Binder edits against a secreted protein from Methylovorus

The target is a secreted protein from Methylovorus.

Target sequence: MKHSWLSAALIAAFLAPLHSQADNSSTAAVQLIEVEDADCAINDGKLITLTNTQPQSGKVVWVDRWYLDKQTADHTKHVLDVEHPSASLGCSITRAGNQHWTIYSVTDLPG

Starting minibinder sequence: QNDPNFDYSGLTPEEQDELDAIYYLYNDMRRRGAASPGDEAEQAERRRRLEEWFQQEMAEFRERVRARRAAAA

The two are predicted to dock like this:
């Protein structure tokens, strides 16, 4: 409880100003978006996508998967650019229960 | 890995659902990790973390079942 919020409160991304992670505008370009999906709807869930809304500025994005609010070992990298502006992460609700993702880091793709 | 001393017989439907969820997540994360970009060292680390997570989740599952069985006795 407390250390989980302390980890979120540490908000290492918050406290890492002026890193390659760029300012809020670059981070805001990368979004977790819920999409209606027939397969996910079987369990009343939605498809969670990771989308770069400005794909001309390619991004390297790391995300973490959480199951029933507990962090899993799922820590994946996604390169989001003009060829692949979004990635499907999975259903928000599965037969296994609720899950969600958090953005761990966003950095500009090296030019 | 399975605990050879743990009795998996007689799981309640709810406990079976818990076990199935752990296996579902394990297999889904394994598949997605294998498809995720990374060199050999990154891939090996993903597999090691996943196996550690799986063993921890299974150990915790077994402890929950043991506690419920003890309380019911």
């Amino acid at each position: 409880m407390k250390h989980s919020w302390l980890s979120a409160a540490l908000i290492a991304a918050f406290l890492a100003p002026l890193h390659s992670q760029a300012d809020n505008s670059s981070t805001a370009a990368v979004q977790l978006i819920e999409v209606e999906d027939a397969d996910c709807a079987i369990n009343d869930g939605k498809l969670i996508t990771l989308t770069n809304t400005q794909p001309q500025s390619g991004k390297v994005v790391w995300v973490d998967r959480w199951y029933l609010d507990k962090q899993t070992a799922d820590h994946t990298k996604h390169v989001l650019d003009v060829e692949h502006p979004s990635a499907s992460l999975g259903c928000s609700i599965t037969r296994a229960g609720n899950q969600h993702w958090t953005i761990y880091s966003v950095t500009d793709l090296p030019g | 890995q399975n605990d050879p001393n743990f009795d998996y017989s007689g799981l309640t439907p709810e406990e079976q659902d818990e076990l199935d969820a752990i296996y579902y997540l394990y297999n889904d994360m394994r598949r997605r990790g294998a498809a995720s970009p990374g060199d050999e060292a990154e891939q090996a680390e993903r597999r090691r973390r996943l196996e550690e997570w799986f063993q921890q989740e299974m150990a915790e599952f077994r402890e929950r079942v043991r506690a419920r069985r003890a309380a019911a006795a």

All structures here, and all verdicts on whether an edit helps, harms or preserves binding, are computed rather than measured.

1. Problem: Would ordering the binder edits Gly33→Ala + Glu57→Leu give a better binder than the starting design, which is the initial reference? Solution: No, it is predicted to be worse. Binder Gly33, in helix 1, has no stable contact with the target, while Glu57, in helix 2, forms a salt bridge with target Lys70. Leucine cannot keep that charge pair, but the variant cannot be placed reliably on the target, and neither edit can be blamed alone. The reference stays.

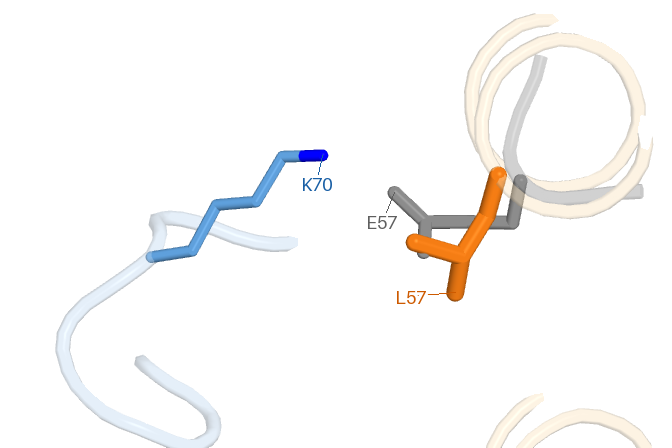
Glu57→Leu beside target Lys70, with the variant laid onto the earlier design's pose and the old side chain in gray, the new in orange and the target residue in blue. The close-ups each come from a single predicted structure, whose polar contacts are dashed; the discussion ignores those that don't recur across predictions.

2. Problem: If Gly33→Ala alone is made, would you call the result a stronger or weaker binder? Solution: Neither; predicted binding is comparable. Alanine, like glycine, makes no lasting target contact here. Elsewhere, binder Met29 gains packing against target Ala73, while binder Asp28 comes near the like-charged target Asp74, and these changes may offset each other. The edit is not kept.

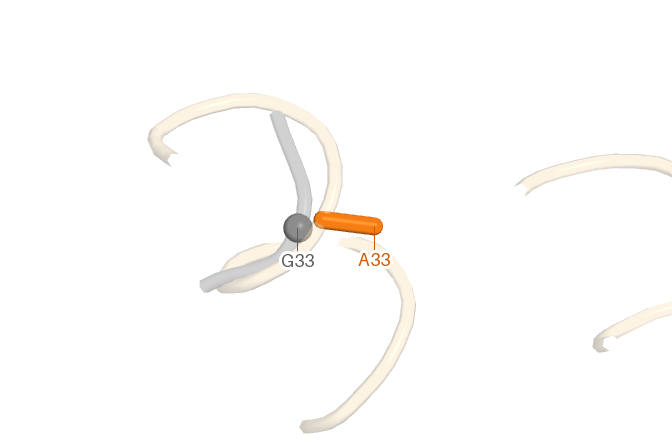
Gly33→Ala, with no target residue near enough to be drawn.

3. Problem: Is the Leu25→Trp variant a gain or a loss for binding, in your view? Solution: Seemingly a large loss, by prediction. Binder Leu25, in helix 1, rests against target Tyr67. With tryptophan there, no dependable bound arrangement emerges. A reasonable inference is that the space beside the tyrosine suits a compact aliphatic group and cannot take a double ring. Leucine stays.

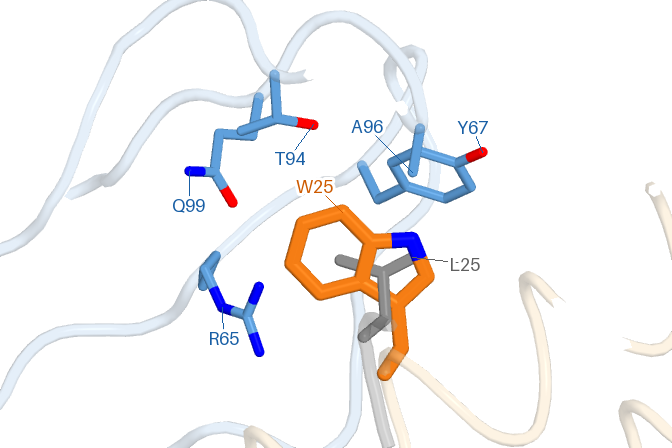
Leu25→Trp among target Arg65, Tyr67, Thr94, Ala96 and Gln99.

4. Problem: Consider Arg49→Gln. Does it raise, lower or preserve binding to the target? Solution: It lowers predicted binding. Binder Arg49, in helix 2, only grazes target Ala73 and His75, yet the glutamine variant has no reliable placement. Glutamine is shorter and uncharged, but such light contacts do not explain the loss. The reference keeps arginine.

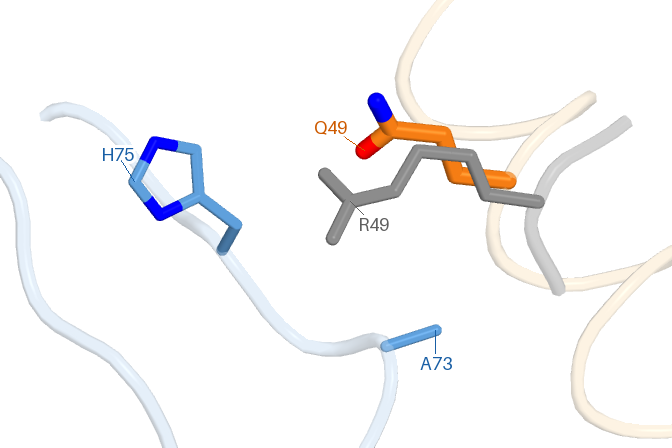
Arg49→Gln near target Ala73 and His75.

5. Problem: Would ordering Glu57→Ala give a better binder than the reference? Solution: No, a far worse one is predicted. Alanine removes the helix 2 salt bridge to target Lys70 along with most of the side chain, and the binder's position on the target becomes uncertain. This variant cannot separate the loss of charge from the loss of bulk. The starting design remains the reference.

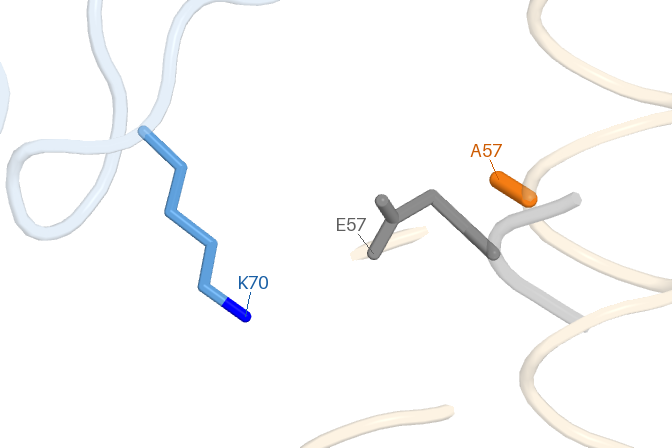
Glu57→Ala beside target Lys70.

6. Problem: If Gln43→Lys + Arg46→Asn is made, would you expect a stronger or weaker binder? Solution: Stronger, as modelled. Both positions lie in binder helix 2, and residue 43 makes no persistent target contact before or after. Binder Arg46 brushes target Trp62, His75 and Lys77, whereas Asn46 brushes target Ala73 and His75. Binder Met29 gains packing against target Arg65, and Pro37, in the binder's loop, against target His78 and Val79. A smaller, neutral residue at 46 may let these parts settle closer, though this variant does not separate the two edits. Both enter the new reference.

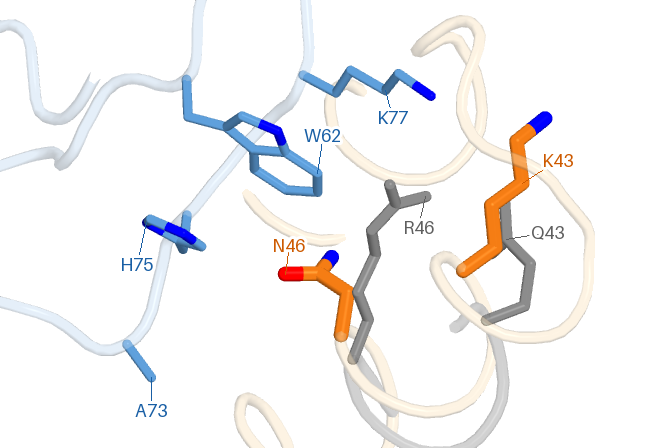
Gln43→Lys + Arg46→Asn, with target Trp62, Ala73, His75 and Lys77.

7. Problem: Would you judge Asp28→Glu + Arg32→Met a gain or a loss for binding? Solution: The prediction is a heavy loss. In binder helix 1, Asp28 forms a salt bridge with target Arg65. Binder Arg32 sits near that same positive charge, but packs against target Leu89 and hydrogen bonds to its backbone. Glu28 keeps no steady contact, and Met32 only skims target Arg65, Asp74, Ser88 and Leu89. Relieving the like-charge pairing apparently cannot repay the lost polar bonds, even with new packing of binder Ala21 against target Tyr67. Neither edit is kept.

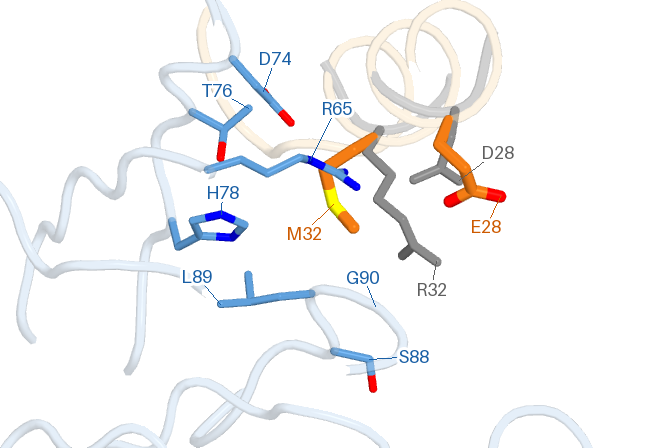
Asp28→Glu + Arg32→Met, with target residues including Arg65, Asp74, Ser88 and Leu89.

8. Problem: Consider Leu50→Trp. Does it raise, lower or preserve binding? Solution: It sharply lowers computed binding. Binder Leu50, in helix 2, lies against target loop residues Ala73 and Asp74, while tryptophan makes only glancing contact with Ala73. Binder Ala21, Met29 and Pro37 also lose their packing against target Ala96, Thr72 and Lys77, respectively. Such scattered losses suggest that the large ring props the surfaces apart. Leucine stays.

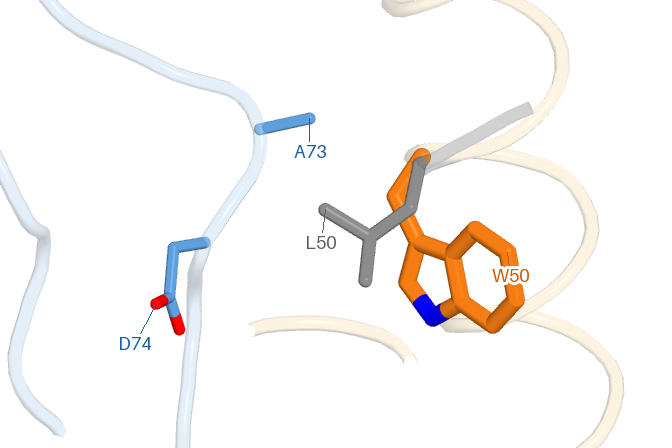
Leu50→Trp beside target Ala73 and Asp74.

9. Problem: Would ordering Met29→Asn + Glu42→Ala improve on the reference? Solution: No, the predicted binder is far worse. Binder Met29, in helix 1, packs against target Arg65, Thr72 and Asp74. Binder Glu42, in helix 2, leans on target Trp62 and forms a salt bridge with target Lys77. The variant has no trustworthy bound structure. Both replacements are probably too short to keep those contacts, and alanine also lacks the charge, but their shares of the loss are unknown. Both are dropped.

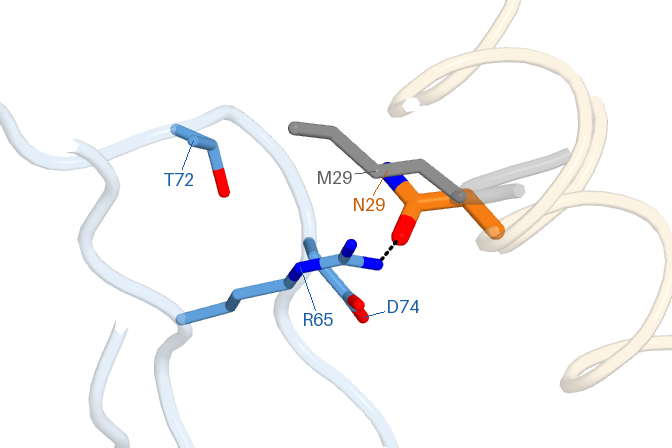
Met29→Asn among target Arg65, Thr72 and Asp74.

10. Problem: If Glu57→Leu is made on the present reference, is the result a stronger or weaker binder? Solution: Stronger, in the prediction. The salt bridge to target Lys70 disappears and leucine makes no steady target contact, so the contacts do not explain the gain. The bridge is evidently dispensable here. Leucine might support the binder's own helix packing better than alanine does, but variants 1 and 5 lack the edits at 43 and 46, so the comparison is indirect. Leu57 joins Lys43 and Asn46 in the reference.

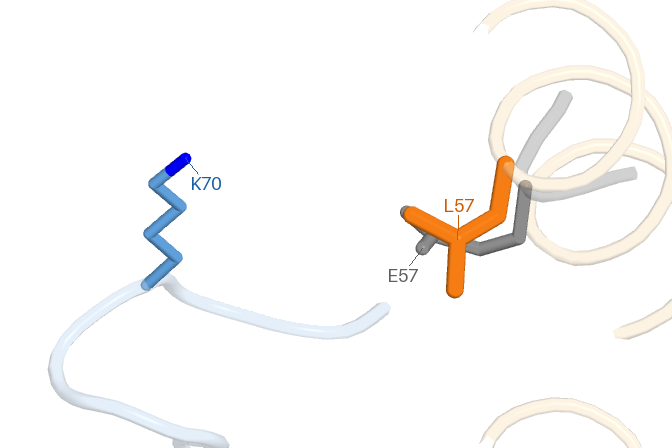
Glu57→Leu beside target Lys70.

11. Problem: In your view, is Glu42→Trp + Trp53→Lys a gain or a loss for binding? Solution: Seemingly a large loss, as computed. These helix 2 edits remove the glutamate that engages target Trp62 and Lys77, and the ring that covers target Thr72 and Ala73. The variant cannot be positioned with confidence. Losing either the charge pair or the broad aromatic surface could be responsible. The reference is unchanged.

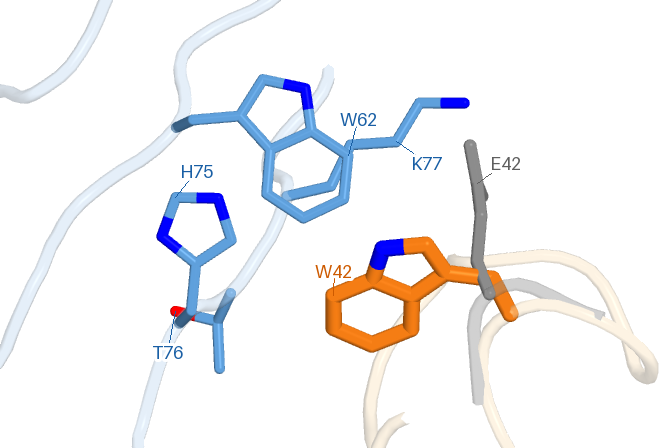
Glu42→Trp near target Trp62, His75, Thr76 and Lys77.

12. Problem: Consider Asn46→Arg, which restores the starting residue. Does it raise, lower or preserve binding? Solution: It greatly lowers predicted binding. Binder Asn46 lightly touches target Ala73, Asp74 and His75. Arginine forms a salt bridge with Asp74, but the binder shifts: its Pro37 loses packing against target His78 and Val79, and its Leu50 against target Asp74. The new charge pair seems to come at the expense of the wider fit. Since binder Lys43 is present either way, this variant shows that Asn46 matters in its own right, and it stays.

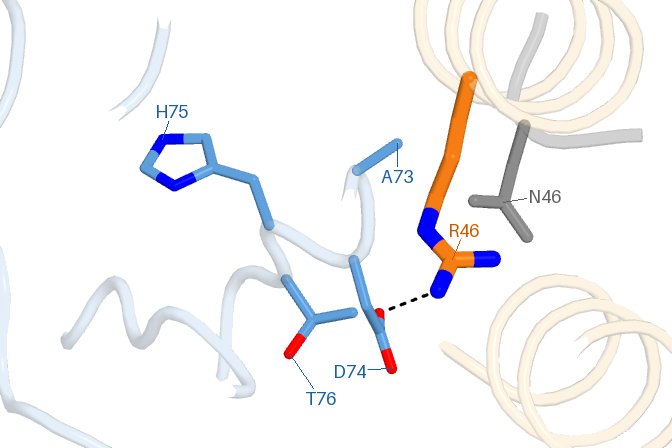
Asn46→Arg with target Ala73, Asp74, His75 and Thr76.

13. Problem: Would ordering Asp28→Glu + Arg32→Tyr give a better binder? Solution: No, a far worse one is expected. Binder Glu28 merely brushes target Arg65, Gly90 and Gln99, without aspartate's salt bridge. Binder Tyr32 skims target Arg65, Ser88, Leu89 and Gly90, without arginine's backbone hydrogen bond. Binder Pro37 also loses packing against target Lys77 and Val79, and binder Leu50 against target Ala73. Together with variant 7, this suggests that the original pair supplies a particular reach and bonding geometry, though neither position is tested alone. Both edits are discarded.

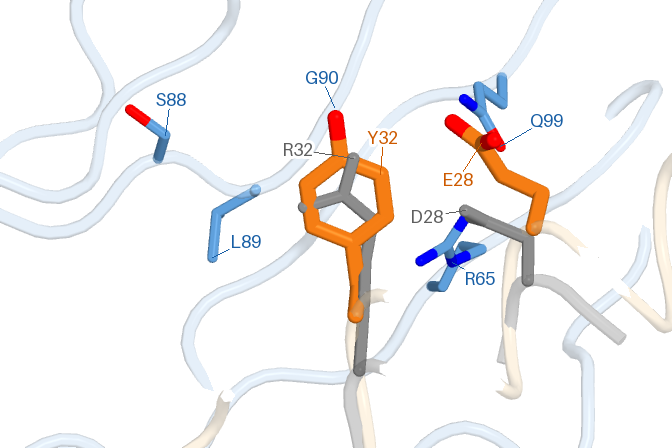
Asp28→Glu + Arg32→Tyr among target Arg65, Ser88, Leu89, Gly90 and Gln99.

14. Problem: If Tyr24→Ile + Asn46→Ser is made, would you call the binder stronger or weaker? Solution: Much weaker, as modelled. Binder Tyr24, in helix 1, spreads across target loop residues Thr94, Arg95 and Ala96, whereas isoleucine scarcely reaches Arg95. Binder Ser46 keeps only a light touch on target His75. Packing also disappears between binder Pro37 and target His78, and between binder Leu50 and target Ala73 and Asp74. Loss of the flat ring is a plausible cause, but serine may contribute. Neither edit is carried forward.

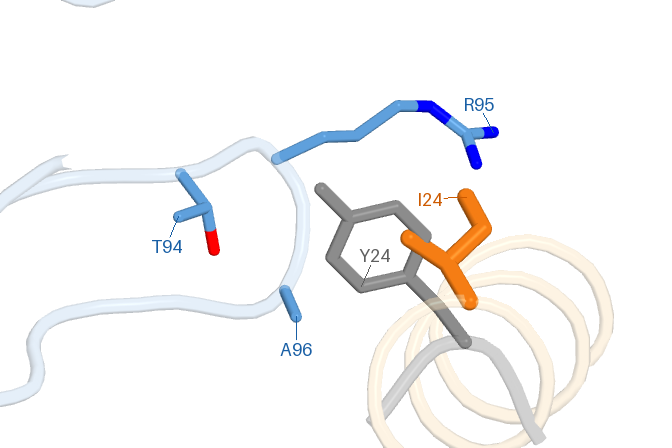
Tyr24→Ile beside target Thr94, Arg95 and Ala96.

15. Problem: Is Gly33→Ala a gain or a loss for binding on the present reference? Solution: A large predicted loss. Binder Gly33 now grazes target Thr76, and alanine loses that touch. Binder Pro37 also loses packing against target His78, and binder Leu50 against target Asp74. The same edit is neutral in variant 2, where glycine has no steady contact, so its small size or backbone freedom may matter only once the binder sits this way. Glycine stays.

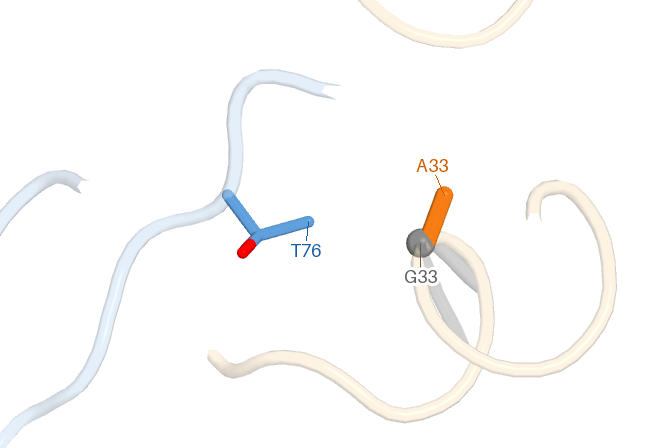
Gly33→Ala near target Thr76.

16. Problem: Consider Leu25→Ile. Does it raise, lower or preserve binding? Solution: It raises predicted binding. Binder Leu25 packs against target Tyr67 and Ala96, and isoleucine keeps only the Tyr67 contact, so the contacts alone do not account for the gain. Isoleucine has the same size but branches nearer the backbone. That shape may suit a confined site, which would agree with the tryptophan result in variant 3. Ile25 enters the reference.

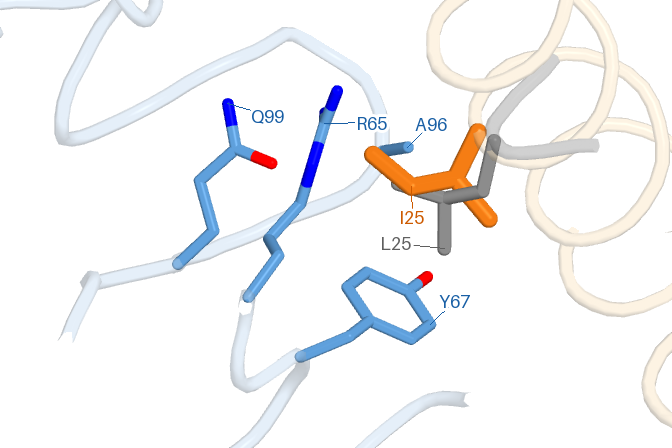
Leu25→Ile among target Arg65, Tyr67, Ala96 and Gln99.

17. Problem: Would ordering Ala21→Ser give a better binder than the reference? Solution: No, an equivalent one is predicted. At this position in binder helix 1, alanine and serine both rest against target Ala96. A small side chain seems sufficient, and the added hydroxyl brings no evident benefit. The reference keeps alanine.

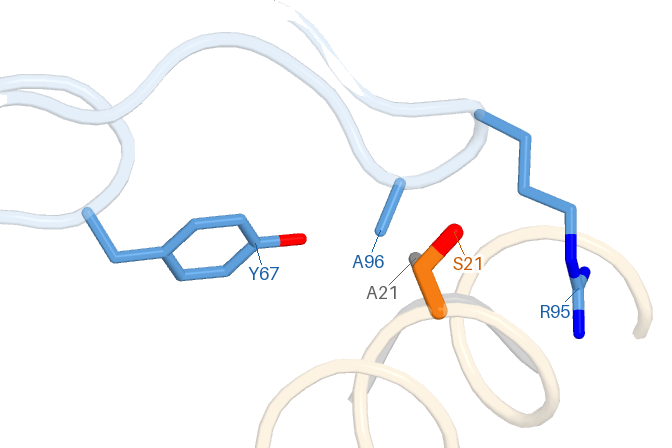
Ala21→Ser near target Tyr67, Arg95 and Ala96.

18. Problem: If Met29→Gln is made, is the result a stronger or weaker binder? Solution: Far weaker, by prediction. Binder Met29 nestles against target Arg65, Thr72 and Asp74, while the glutamine variant finds no convincing placement. Glutamine has similar length but ends in a polar amide that is costly to bury. The site therefore appears to favor nonpolar packing even though polar residues line it, which also fits the asparagine in variant 9. Methionine stays.

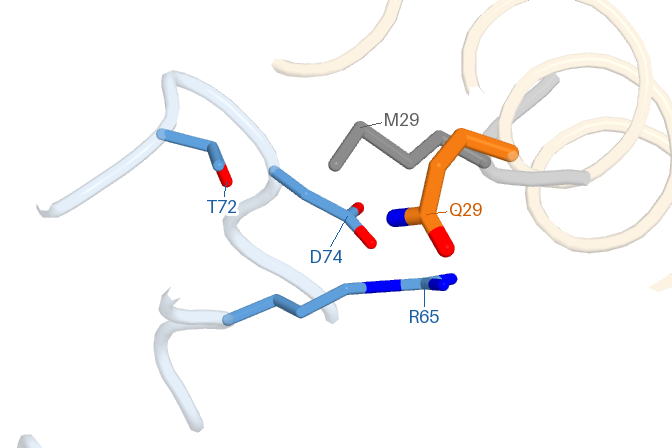
Met29→Gln laid onto the earlier design's pose, with target Arg65, Thr72 and Asp74.

19. Problem: Would you count Asn46→Lys as a gain or a loss for binding? Solution: Seemingly a large loss in computed binding. Binder Asn46 sits lightly against target Ala73, Asp74 and His75, and with lysine the bound arrangement is uncertain. Taken with arginine in variant 12, this suggests that a long, positive side chain fits poorly here despite the nearby target aspartate. The edit is not kept.

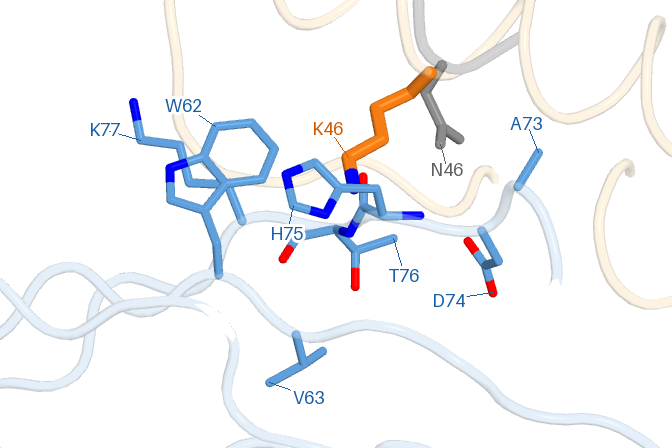
Asn46→Lys laid onto the earlier design's pose, with target residues including Trp62, Ala73, Asp74, His75 and Lys77.

The best design overall is variant 16, which carries Leu25→Ile + Gln43→Lys + Arg46→Asn + Glu57→Leu. It is predicted to bind far better than the starting design, and its interface is modelled with confidence.

Final binder sequence: QNDPNFDYSGLTPEEQDELDAIYYIYNDMRRRGAASPGDEAEKAENRRRLEEWFQQLMAEFRERVRARRAAAA

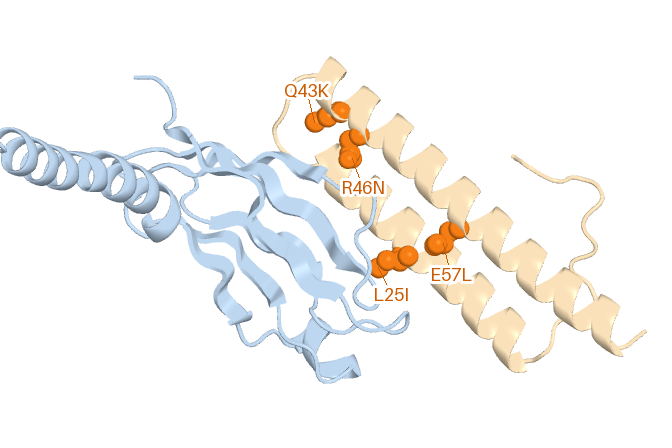
The whole final complex, with the target in pale blue, the binder in pale orange and the side chains that differ from the start as orange spheres.

Along binder helix 1, the predictions favor a small residue at 21 against target Ala96, tyrosine at 24 across target Thr94 to Ala96, compact isoleucine at 25 against target Tyr67, and nonpolar methionine at 29 against target Arg65, Thr72 and Asp74. They also favor keeping binder Asp28 and Arg32 together, the first paired with target Arg65 and the second bonded to the backbone of target Leu89.

Beyond that helix, binder Pro37 meets target His78, and acidic Glu42 engages target Trp62 and Lys77. Binder Arg49, Leu50 and Trp53 cover the target stretch from Thr72 to His75. Short, neutral asparagine is preferred at binder position 46, and in that setting so are glycine at 33 and leucine at 57. The support for binder positions 24, 28, 32, 42 and 53 comes from contacts and paired edits, and for 37 from contacts alone.

The predictions argue against tryptophan at binder positions 25 or 50, polar amides at 29, glutamine at 49, long positive side chains at 46 and, at least in the starting design, alanine at 57. They favor preserving the packing across both helices and the loop over adding a salt bridge that disturbs it.